Biochemist: The target is a TonB C-terminal domain-containing protein from the Brucella/Ochrobactrum group, possibly just one domain of it.

Its sequence is: MKFKIIAALLIAASPALAFDAESVTNAAYKCWNIPAEAEDKPVQMSFDVVFDQRGAVRDISVTDYSPKDKHGEKVVRSASLAIERCSPYRDAEAGKFSIKMRTDLPANSPIDPFK

The starting design is an 81-residue minibinder: QREFEVDIDDNRYRIRVTLDDDGNFTIRLTDLYSKFILAAVTLDADGEITLYWQNQNMDRDDFRLFLRLVYELRERFAAQQ

This is the structural model for those sequences.
């Protein structure tokens, strides 16, 4: 009887399955000293990050990055430091989680400062 | 896609503006003292902010000046369209 078919598809993206990586990633971006060279040569990367029960970072492993050159390596190191600098993370849970970071499309803005 | 640079303070900040084929404006602020990108804003073709971030160590007054410049640049590009 109801016209609510679309709403059922949104439930499949349960927050319980998706560790709040966006919140943690946004926090890490605030500690990220992005090398200015990334303006001309964007870098994309991903990490596996291990958090303890307090949300403190216990381990960081680089799982992928592009481009695979000296520039990419430098930017990846700067992002790893950012993840450590913002530790502990209030919204993290104990465990190992995937975090993606990029220089050309930073994490989504939470608010519009002009409205 | 067009790009240009504007120096707000010829001793400190560089602004780089990129216009893509979809009409999105991305405005980046680089601190020439530290050599880091400290802030970025993306405006869509309608002038709405779709992305915004800043480094937490950026001076709050400097960031406010950056936001004012982003608004002025949006107005100038809108007037030229």
């Amino acid at each position: 009887m109801k016209f609510k078919i679309i709403a059922a598809l949104l439930i499949a993206a349960s927050p319980a399955l998706a560790f709040d990586a966006e919140s943690v990633t946004n926090a890490a971006y605030k500690c990220w000293n992005i090398p200015a060279e990334a303006e001309d040569k964007p870098v994309q990367m991903s990490f596996d990050v291990v958090f303890d029960q307090r949300g403190a970072v216990r381990d960081i492993s680089v799982t992928d990055y592009s481009p695979k050159d000296k520039h990419g390596e430098k930017v990846v190191r700067s992002a790893s430091l950012a993840i450590e600098r913002c530790s502990p993370y209030r919204d993290a849970e104990a465990g190992k989680f995937s975090i993606k970071m990029r220089t050309d499309l930073p994490a989504n803005s939470p608010i519009d400062p002009f409205k | 896609q067009r790009e240009f640079e504007v120096d707000i303070d010829d001793n400190r900040y560089r602004i780089r503006v990129t216009l893509d084929d979809d009409g999105n404006f991305t405005i980046r602020l680089t601190d020439l003292y530290s050599k880091f990108i400290l802030a970025a804003v993306t405006l869509d073709a309608d002038g709405e902010i779709t992305l915004y971030w800043q480094n937490q160590n950026m001076d709050r007054d400097d960031f406010r000046l950056f936001l004012r410049l982003v608004y002025e640049l949006r107005e100038r590009f809108a007037a030229q369209q």

Where does it sit?

Structural biologist: Mainly on two stretches of the target. One, from Tyr29 to Asp40, mixes helix and loop and ends in the acidic Glu39 and Asp40. The other is a loop from Asp104 to Phe114, offering Pro106, Pro113 and Phe114 as nonpolar surfaces. Every structure and outcome we discuss is computed, not measured.

Biochemist: Each step makes swaps in the best binder so far, the reference. Does the Arg14Asn, Arg16Asn, Glu48Tyr variant lose affinity?

Structural biologist: Yes, a large loss is predicted. In the reference, binder Arg14 forms a salt bridge with target Glu39, Arg16 with target Glu39 and Asp40, and Glu48 with target Lys115, though it also lies near the target's like-charged Asp112. The variant has no reliable placement. Losing those charge pairs is a plausible cause, but no single swap can be blamed.

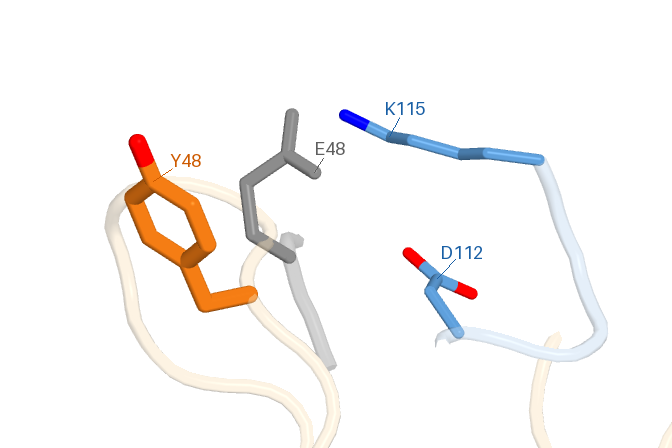
Glu48Tyr, with the variant laid onto the reference pose, the old side chain gray, the new one orange, and target Asp112 and Lys115 blue. These views use one predicted model apiece and draw its polar contacts as dashes; the text follows the consensus of the predictions, so the two can differ.

Biochemist: Should I expect Lys35Tyr to boost binding?

Structural biologist: No, expect a decline. Binder Lys35, on strand 4, makes a backbone hydrogen bond with target Ala36. Tyrosine could in principle do the same, so that contact doesn't explain why this variant's position becomes uncertain.

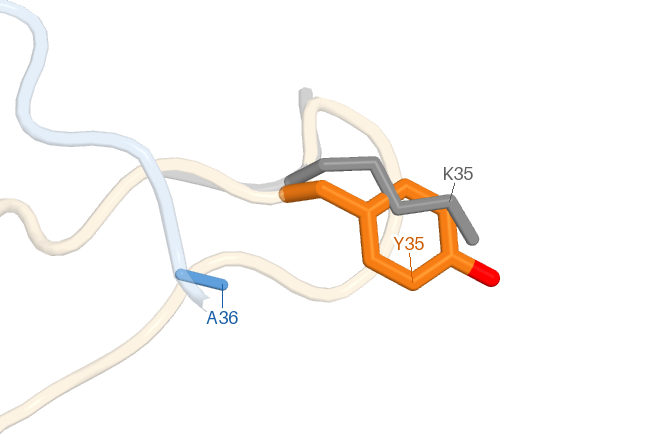
Lys35Tyr beside target Ala36.

Biochemist: Tell me what Leu51Gly does to affinity.

Structural biologist: Raises it, in the prediction, and this becomes the reference. Leu51, on binder strand 5, rests against target Pro106 and Asn108, which glycine only grazes. Meanwhile binder Trp53 gains contact with target Tyr29. Removing bulk may let the neighboring surfaces settle together.

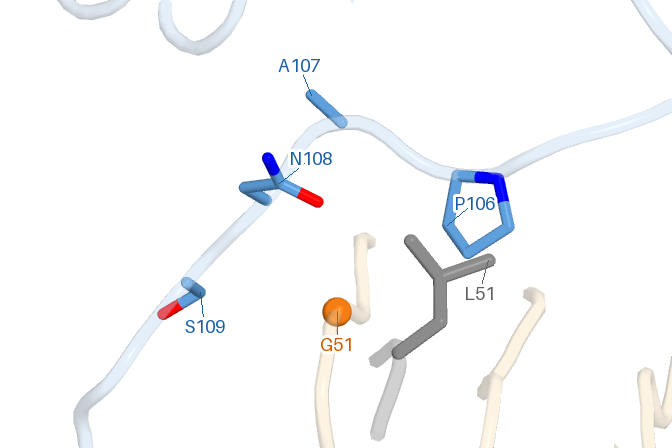
Leu51Gly with target Pro106 through Ser109.

Biochemist: Do Phe36His, Gly51Ala and Leu67Ile improve complementarity?

Structural biologist: No, modelled binding worsens. On strand 4, histidine keeps the phenylalanine's contact with target Asn33 but loses target Ile34. Alanine just brushes the target loop, and isoleucine, on the binder's helix, still meets target Phe114. Binder Arg14 also loses its salt bridge. The swaps' effects can't be separated.

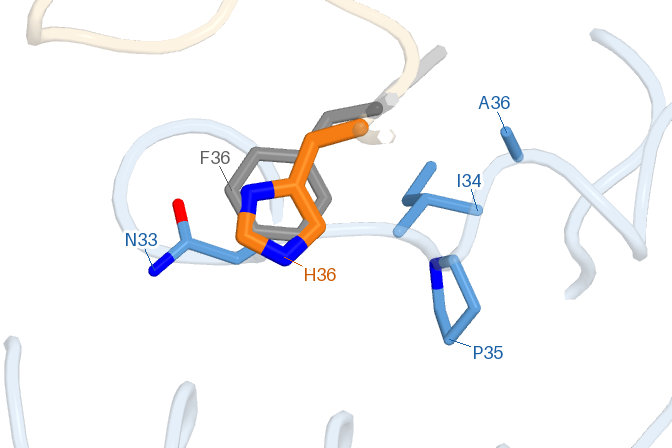
Phe36His with target Asn33 through Ala36.

Biochemist: Classify the effect of Trp53Asn on binding as increased, decreased or unchanged.

Structural biologist: Decreased, and greatly, by prediction. The tryptophan on strand 5 spans target Tyr29, Ile34 and Pro106, linking both stretches of the site. Asparagine here reaches only target Leu105, and binder Phe36 loses target Ile34. In this setting, the small polar side chain apparently can't replace the ring's packing.

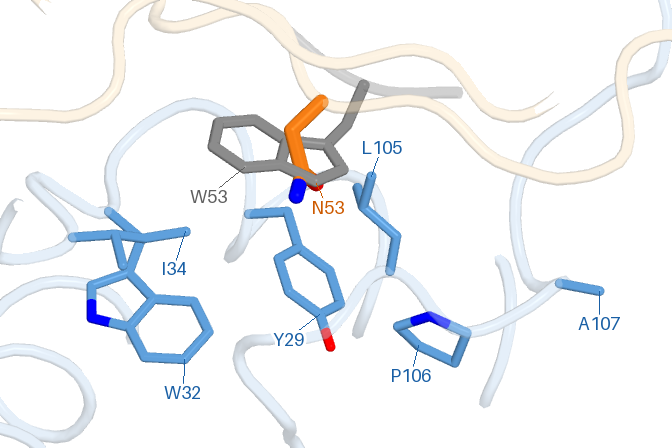
Trp53Asn among target Tyr29, Ile34, Leu105 and Pro106.

Biochemist: Does the Ile49Gln, Leu67Tyr variant lose affinity?

Structural biologist: Yes, predicted affinity falls. In a binder loop, Ile49 skims target Phe114, while glutamine skims target Pro110 through Pro113. Tyrosine keeps the leucine's contact with target Phe114 and adds Pro113. With packing gained, the contacts don't readily explain the decline.

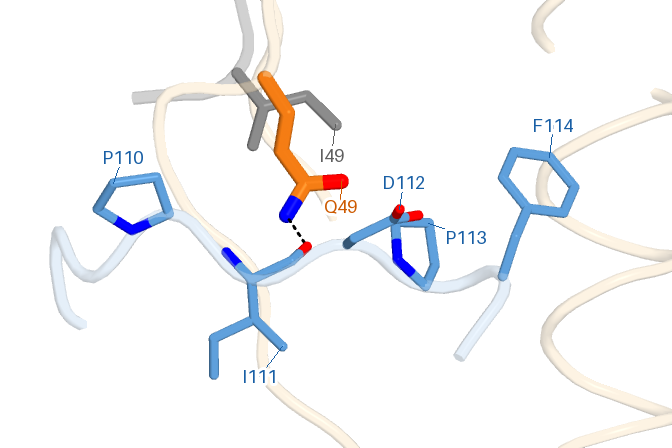
Ile49Gln with target Pro110 through Phe114.

Biochemist: Should I expect a boost from Lys35Phe, Gln56Met and Arg68Ile?

Structural biologist: No, expect weaker binding. Phenylalanine retains the backbone bond to target Ala36, and methionine retains the loop glutamine's backbone bond and packing with target Lys30. Binder position 68, on the helix, goes from no lasting contact to a glancing one with target Phe114. These small differences leave the cause unclear.

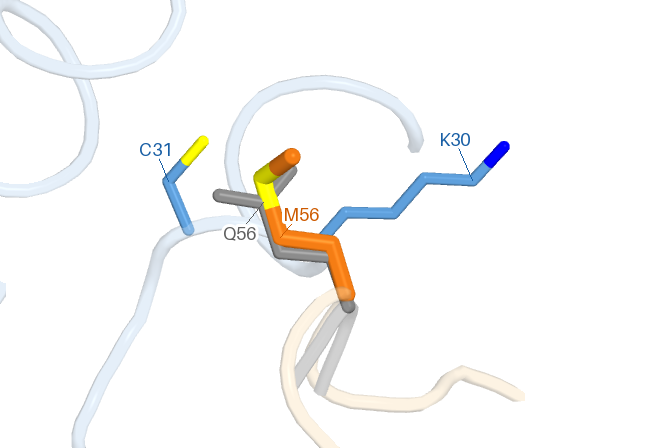
Gln56Met beside target Lys30 and Cys31.

Biochemist: Tell me what Ile37Trp, Thr50His and Trp53Phe do to affinity.

Structural biologist: They lower it, as modelled. Tryptophan on strand 4 keeps the isoleucine's contacts and adds target Thr103, while binder position 50 stays marginal. Phenylalanine holds target Tyr29 and Ile34 but misses Pro106, and binder Arg14 and Thr30 lose their polar links to target Glu39. Those losses may outweigh the added packing.

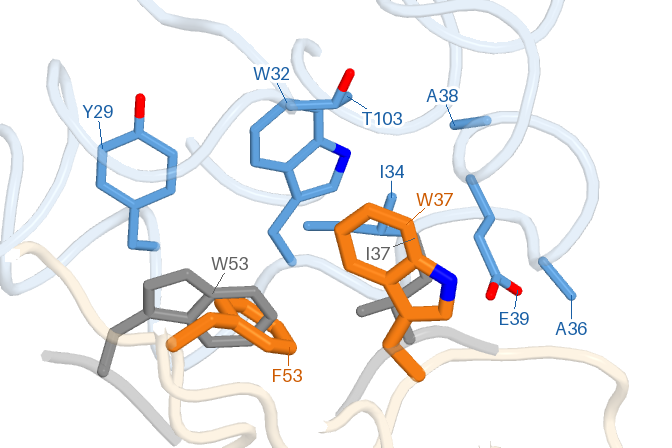
Ile37Trp and Trp53Phe with target Tyr29, Ile34, Glu39 and Thr103.

Biochemist: Does Ser34Glu improve complementarity?

Structural biologist: No, predicted binding worsens. Neither side chain makes a lasting target contact from this binder loop, so contacts offer no explanation. Longer-range repulsion from the target's acidic patch is only a possibility.

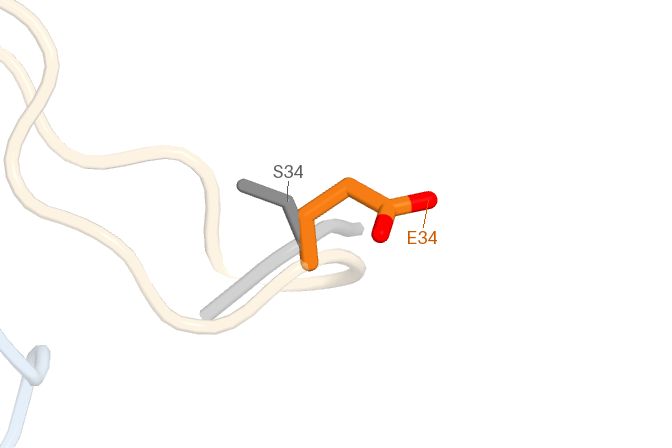
Ser34Glu, with no target residue near enough to draw.

Biochemist: How would you classify binding with Thr42Ala and Trp53Asn together?

Structural biologist: Increased, by prediction, and both swaps join the reference. Alanine on strand 4 lies against target Pro106, as threonine does. Binder Asn53 gives up the tryptophan's contact with target Ile34, but keeps Tyr29 and Pro106 and hydrogen-bonds to the backbone of target Ala107. Alone, Trp53Asn is very harmful in the same reference, so Thr42Ala changes what that position tolerates, perhaps by making room around the proline.

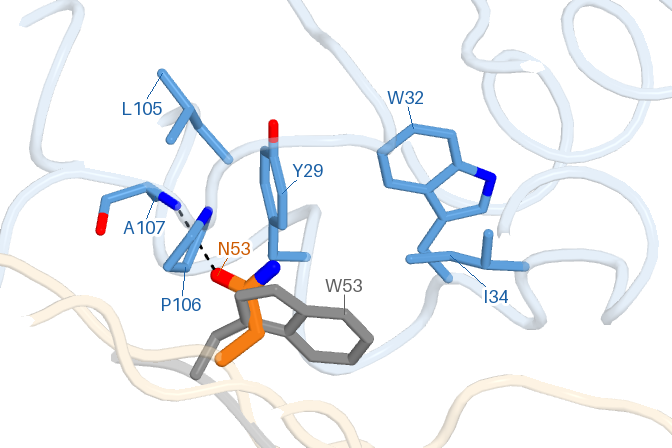
Trp53Asn with target Tyr29, Ile34, Pro106 and Ala107.

Biochemist: Does the Phe36Thr, Ala40Ser, Asn53Gln variant lose affinity?

Structural biologist: Yes, the predicted loss is severe. In the reference, binder Phe36 covers target Asn33 and Ile34, while binder Ala40 and Asn53 both meet target Pro106. No dependable arrangement emerges for the variant. Added polarity beside the proline, or an amide too long for the bond to target Ala107, could contribute.

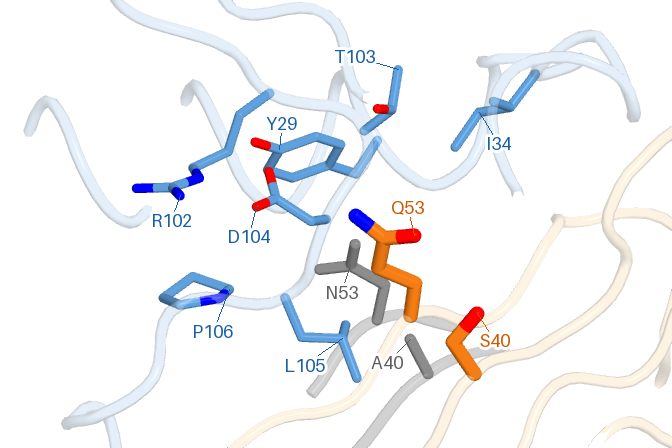
Asn53Gln and Ala40Ser with target Tyr29, Ile34 and Arg102 through Pro106.

Biochemist: Should I expect Gly51Ala, Gln54Ser and Tyr71Leu to boost binding?

Structural biologist: No, expect a steep decline. Binder Gly51 sits lightly against the target loop, Gln54 grazes target Lys30, and Tyr71, on the helix, presses on target Phe114. The variant can't be placed reliably, so crowding of the loop and lost aromatic packing are only candidate causes.

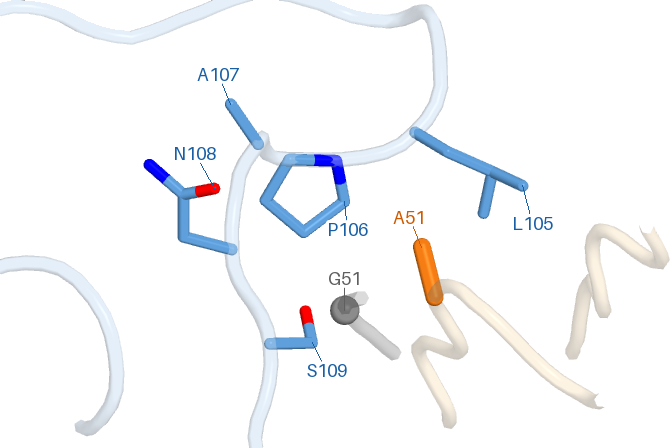
Gly51Ala with target Leu105 through Ser109.

Biochemist: Tell me what Thr26Val, Phe36Ile and Leu67Lys do to affinity.

Structural biologist: They raise predicted affinity, and all three enter the reference. On strand 3, valine turns a faint touch on target Pro106 into packing. Isoleucine keeps target Asn33 but loses Ile34. Lysine lies against target Phe114, as leucine does, and adds a hydrogen bond to its backbone, which suits a long chain with a polar tip. Binder Phe63 also gains that ring. The credit belongs to the set.

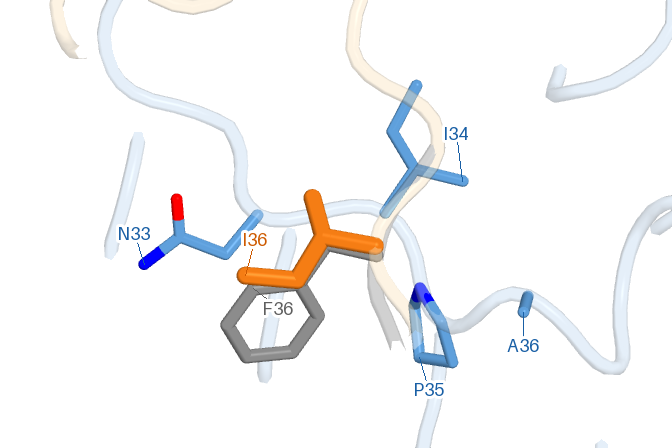
Phe36Ile with target Asn33 through Ala36.

Biochemist: Do Thr18Arg, Ile49Val and Tyr52Ala improve complementarity?

Structural biologist: No, computed binding worsens. Arginine on strand 2 makes a new hydrogen bond to the backbone of target Glu39, and valine trades target Pro113 for Asp112. Alanine on strand 5 keeps the backbone bond to target Ala107 but loses the tyrosine's packing against target Pro113 and Phe114. Binder Lys67 also loses its hydrogen bond. Loosening this patch may cost more than arginine adds.

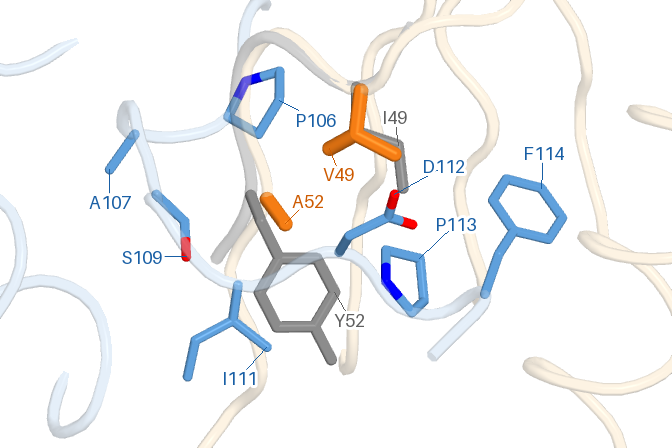
Tyr52Ala and Ile49Val with target Ala107, Asp112, Pro113 and Phe114.

Biochemist: Classify the effect of Thr30Gly on binding.

Structural biologist: Decreased, in the prediction. Binder Thr30, on strand 3, nestles against target Ala36 and Glu39 and hydrogen-bonds to the latter. Glycine does neither. Binder Arg16 regains a salt bridge to that glutamate, apparently without making up the difference.

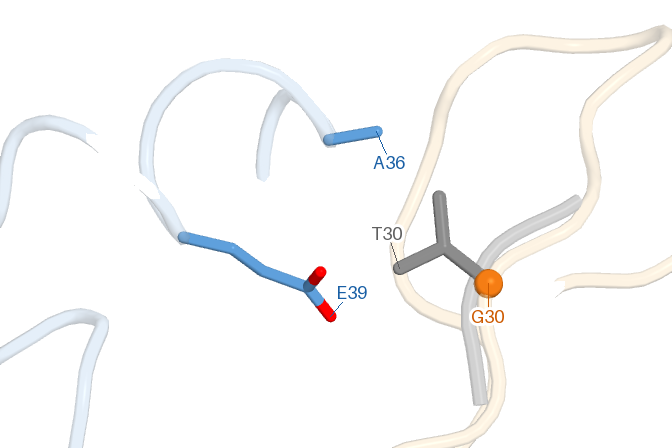
Thr30Gly beside target Ala36 and Glu39.

Biochemist: Does the Thr50Leu, Tyr52Ala, Gln56Ile variant lose affinity?

Structural biologist: Yes, a loss is expected. Binder positions 50 and 52 lose their backbone bonds to target Ser109 and Ala107, respectively, and alanine no longer reaches target Phe114. Isoleucine keeps target Lys30 but drops Cys31. Weaker pairing between strand 5 and the target loop is a plausible reason.

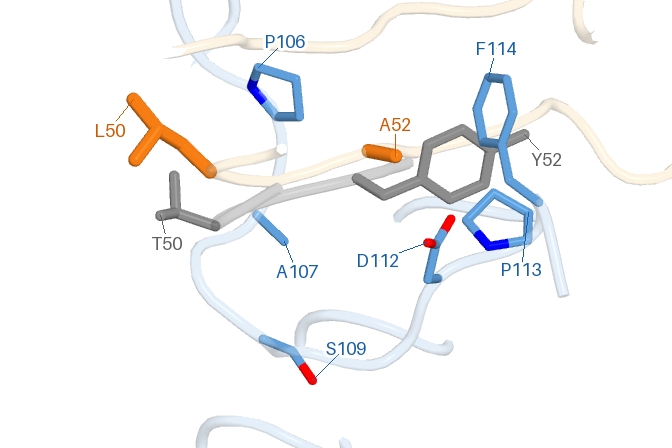
Tyr52Ala and Thr50Leu with target Ala107, Ser109, Pro113 and Phe114.

Biochemist: Should I expect Arg14His, Lys35Trp and Tyr52Val to boost binding?

Structural biologist: No, expect a large decline. Histidine loses a faint contact with target Glu39, while tryptophan keeps the backbone bond to target Ala36 and adds packing there. Valine still meets target Pro113 and Phe114, but the backbone bond to Ala107 goes, as does binder Thr30's hydrogen bond. Those bonds may matter, though no swap is isolated.

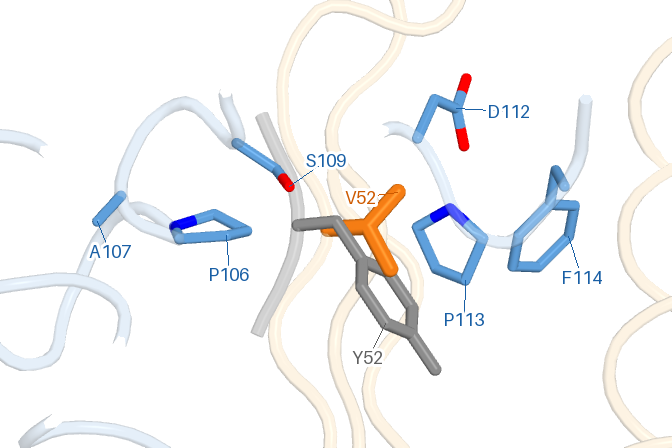
Tyr52Val with target Ala107, Pro113 and Phe114.

Biochemist: Tell me what Ile49Val and Tyr52Ala do without Thr18Arg.

Structural biologist: They lower predicted affinity, so the pair is unfavorable even without the arginine. Both smaller side chains touch target Pro113, but neither retains target Phe114, although the backbone bond to target Ala107 survives. This suggests that covering the ring matters.

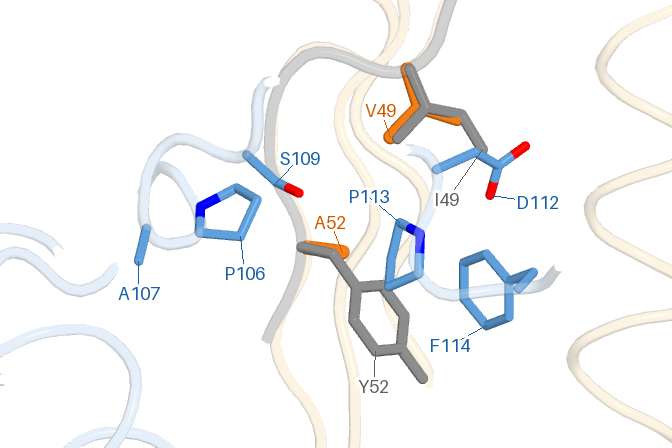
Tyr52Ala and Ile49Val near target Ala107 and Asp112 through Phe114.

Biochemist: Does Lys67Val improve complementarity?

Structural biologist: No, modelled binding worsens. Valine still contacts target Phe114, but its side chain can't donate the lysine's hydrogen bond, and binder Phe66 loses contact with the ring. Reach and a polar tip seem useful here.

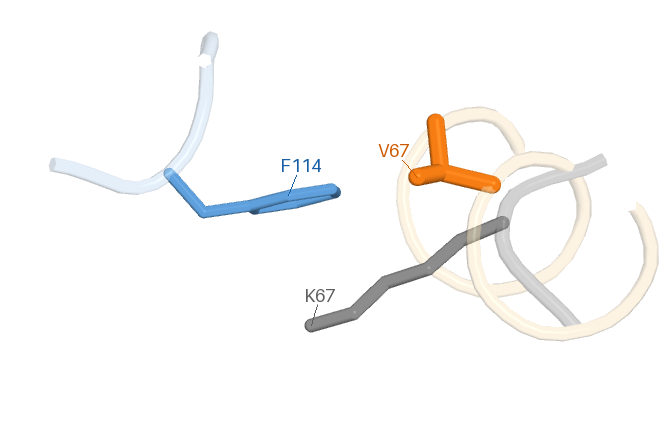
Lys67Val beside target Phe114.

Biochemist: Which design comes out best overall?

Structural biologist: The reference carrying Thr26Val, Phe36Ile, Thr42Ala, Leu51Gly, Trp53Asn and Leu67Lys. It is predicted to bind far better than the starting design, with a confidently modelled interface.

Its sequence is: QREFEVDIDDNRYRIRVTLDDDGNFVIRLTDLYSKIILAAVALDADGEITGYNQNQNMDRDDFRLFKRLVYELRERFAAQQ

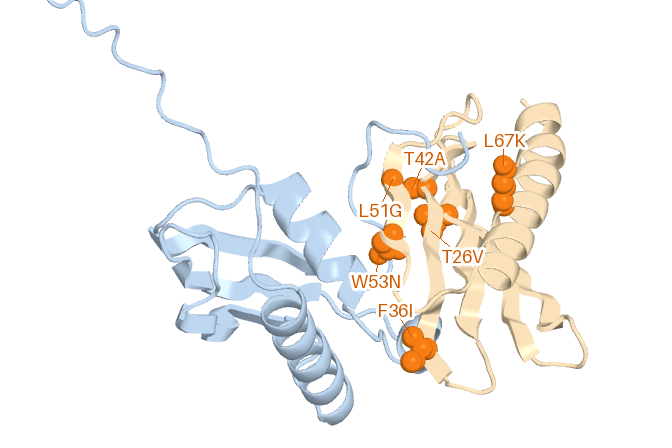
The final complex, with the target pale blue, the binder pale orange and side chains that differ from the start as orange spheres.

Biochemist: What does this target want from a binder?

Structural biologist: The predictions favor backbone pairing with both stretches of the site. Binder positions 35, 37 and 56 bond to target Ala36, Ile34 and Lys30, and binder positions 50 and 52 to target Ser109 and Ala107.

Around target Pro106, they favor compact binder residues: Val26, Ala40, Ala42 and Gly51, with Asn53 favored only alongside Ala42. Target Pro113 and Phe114 appear to want larger partners, namely binder Ile49 and Tyr52, with the helix adding Phe63, Phe66, Val70, Tyr71 and a hydrogen-bonding Lys67 around the ring. At target Glu39 and Asp40, they favor a hydrogen-bond donor and a positive charge, supplied by binder Thr30 and Arg16.

In the binder, they argue against stripping the side chain from position 30, putting glutamate at 34 or shortening Lys67 to valine. Every variant with an aromatic residue at 35, a smaller one at 52 or alanine at 51 also fares worse, though most of that evidence comes from combined swaps.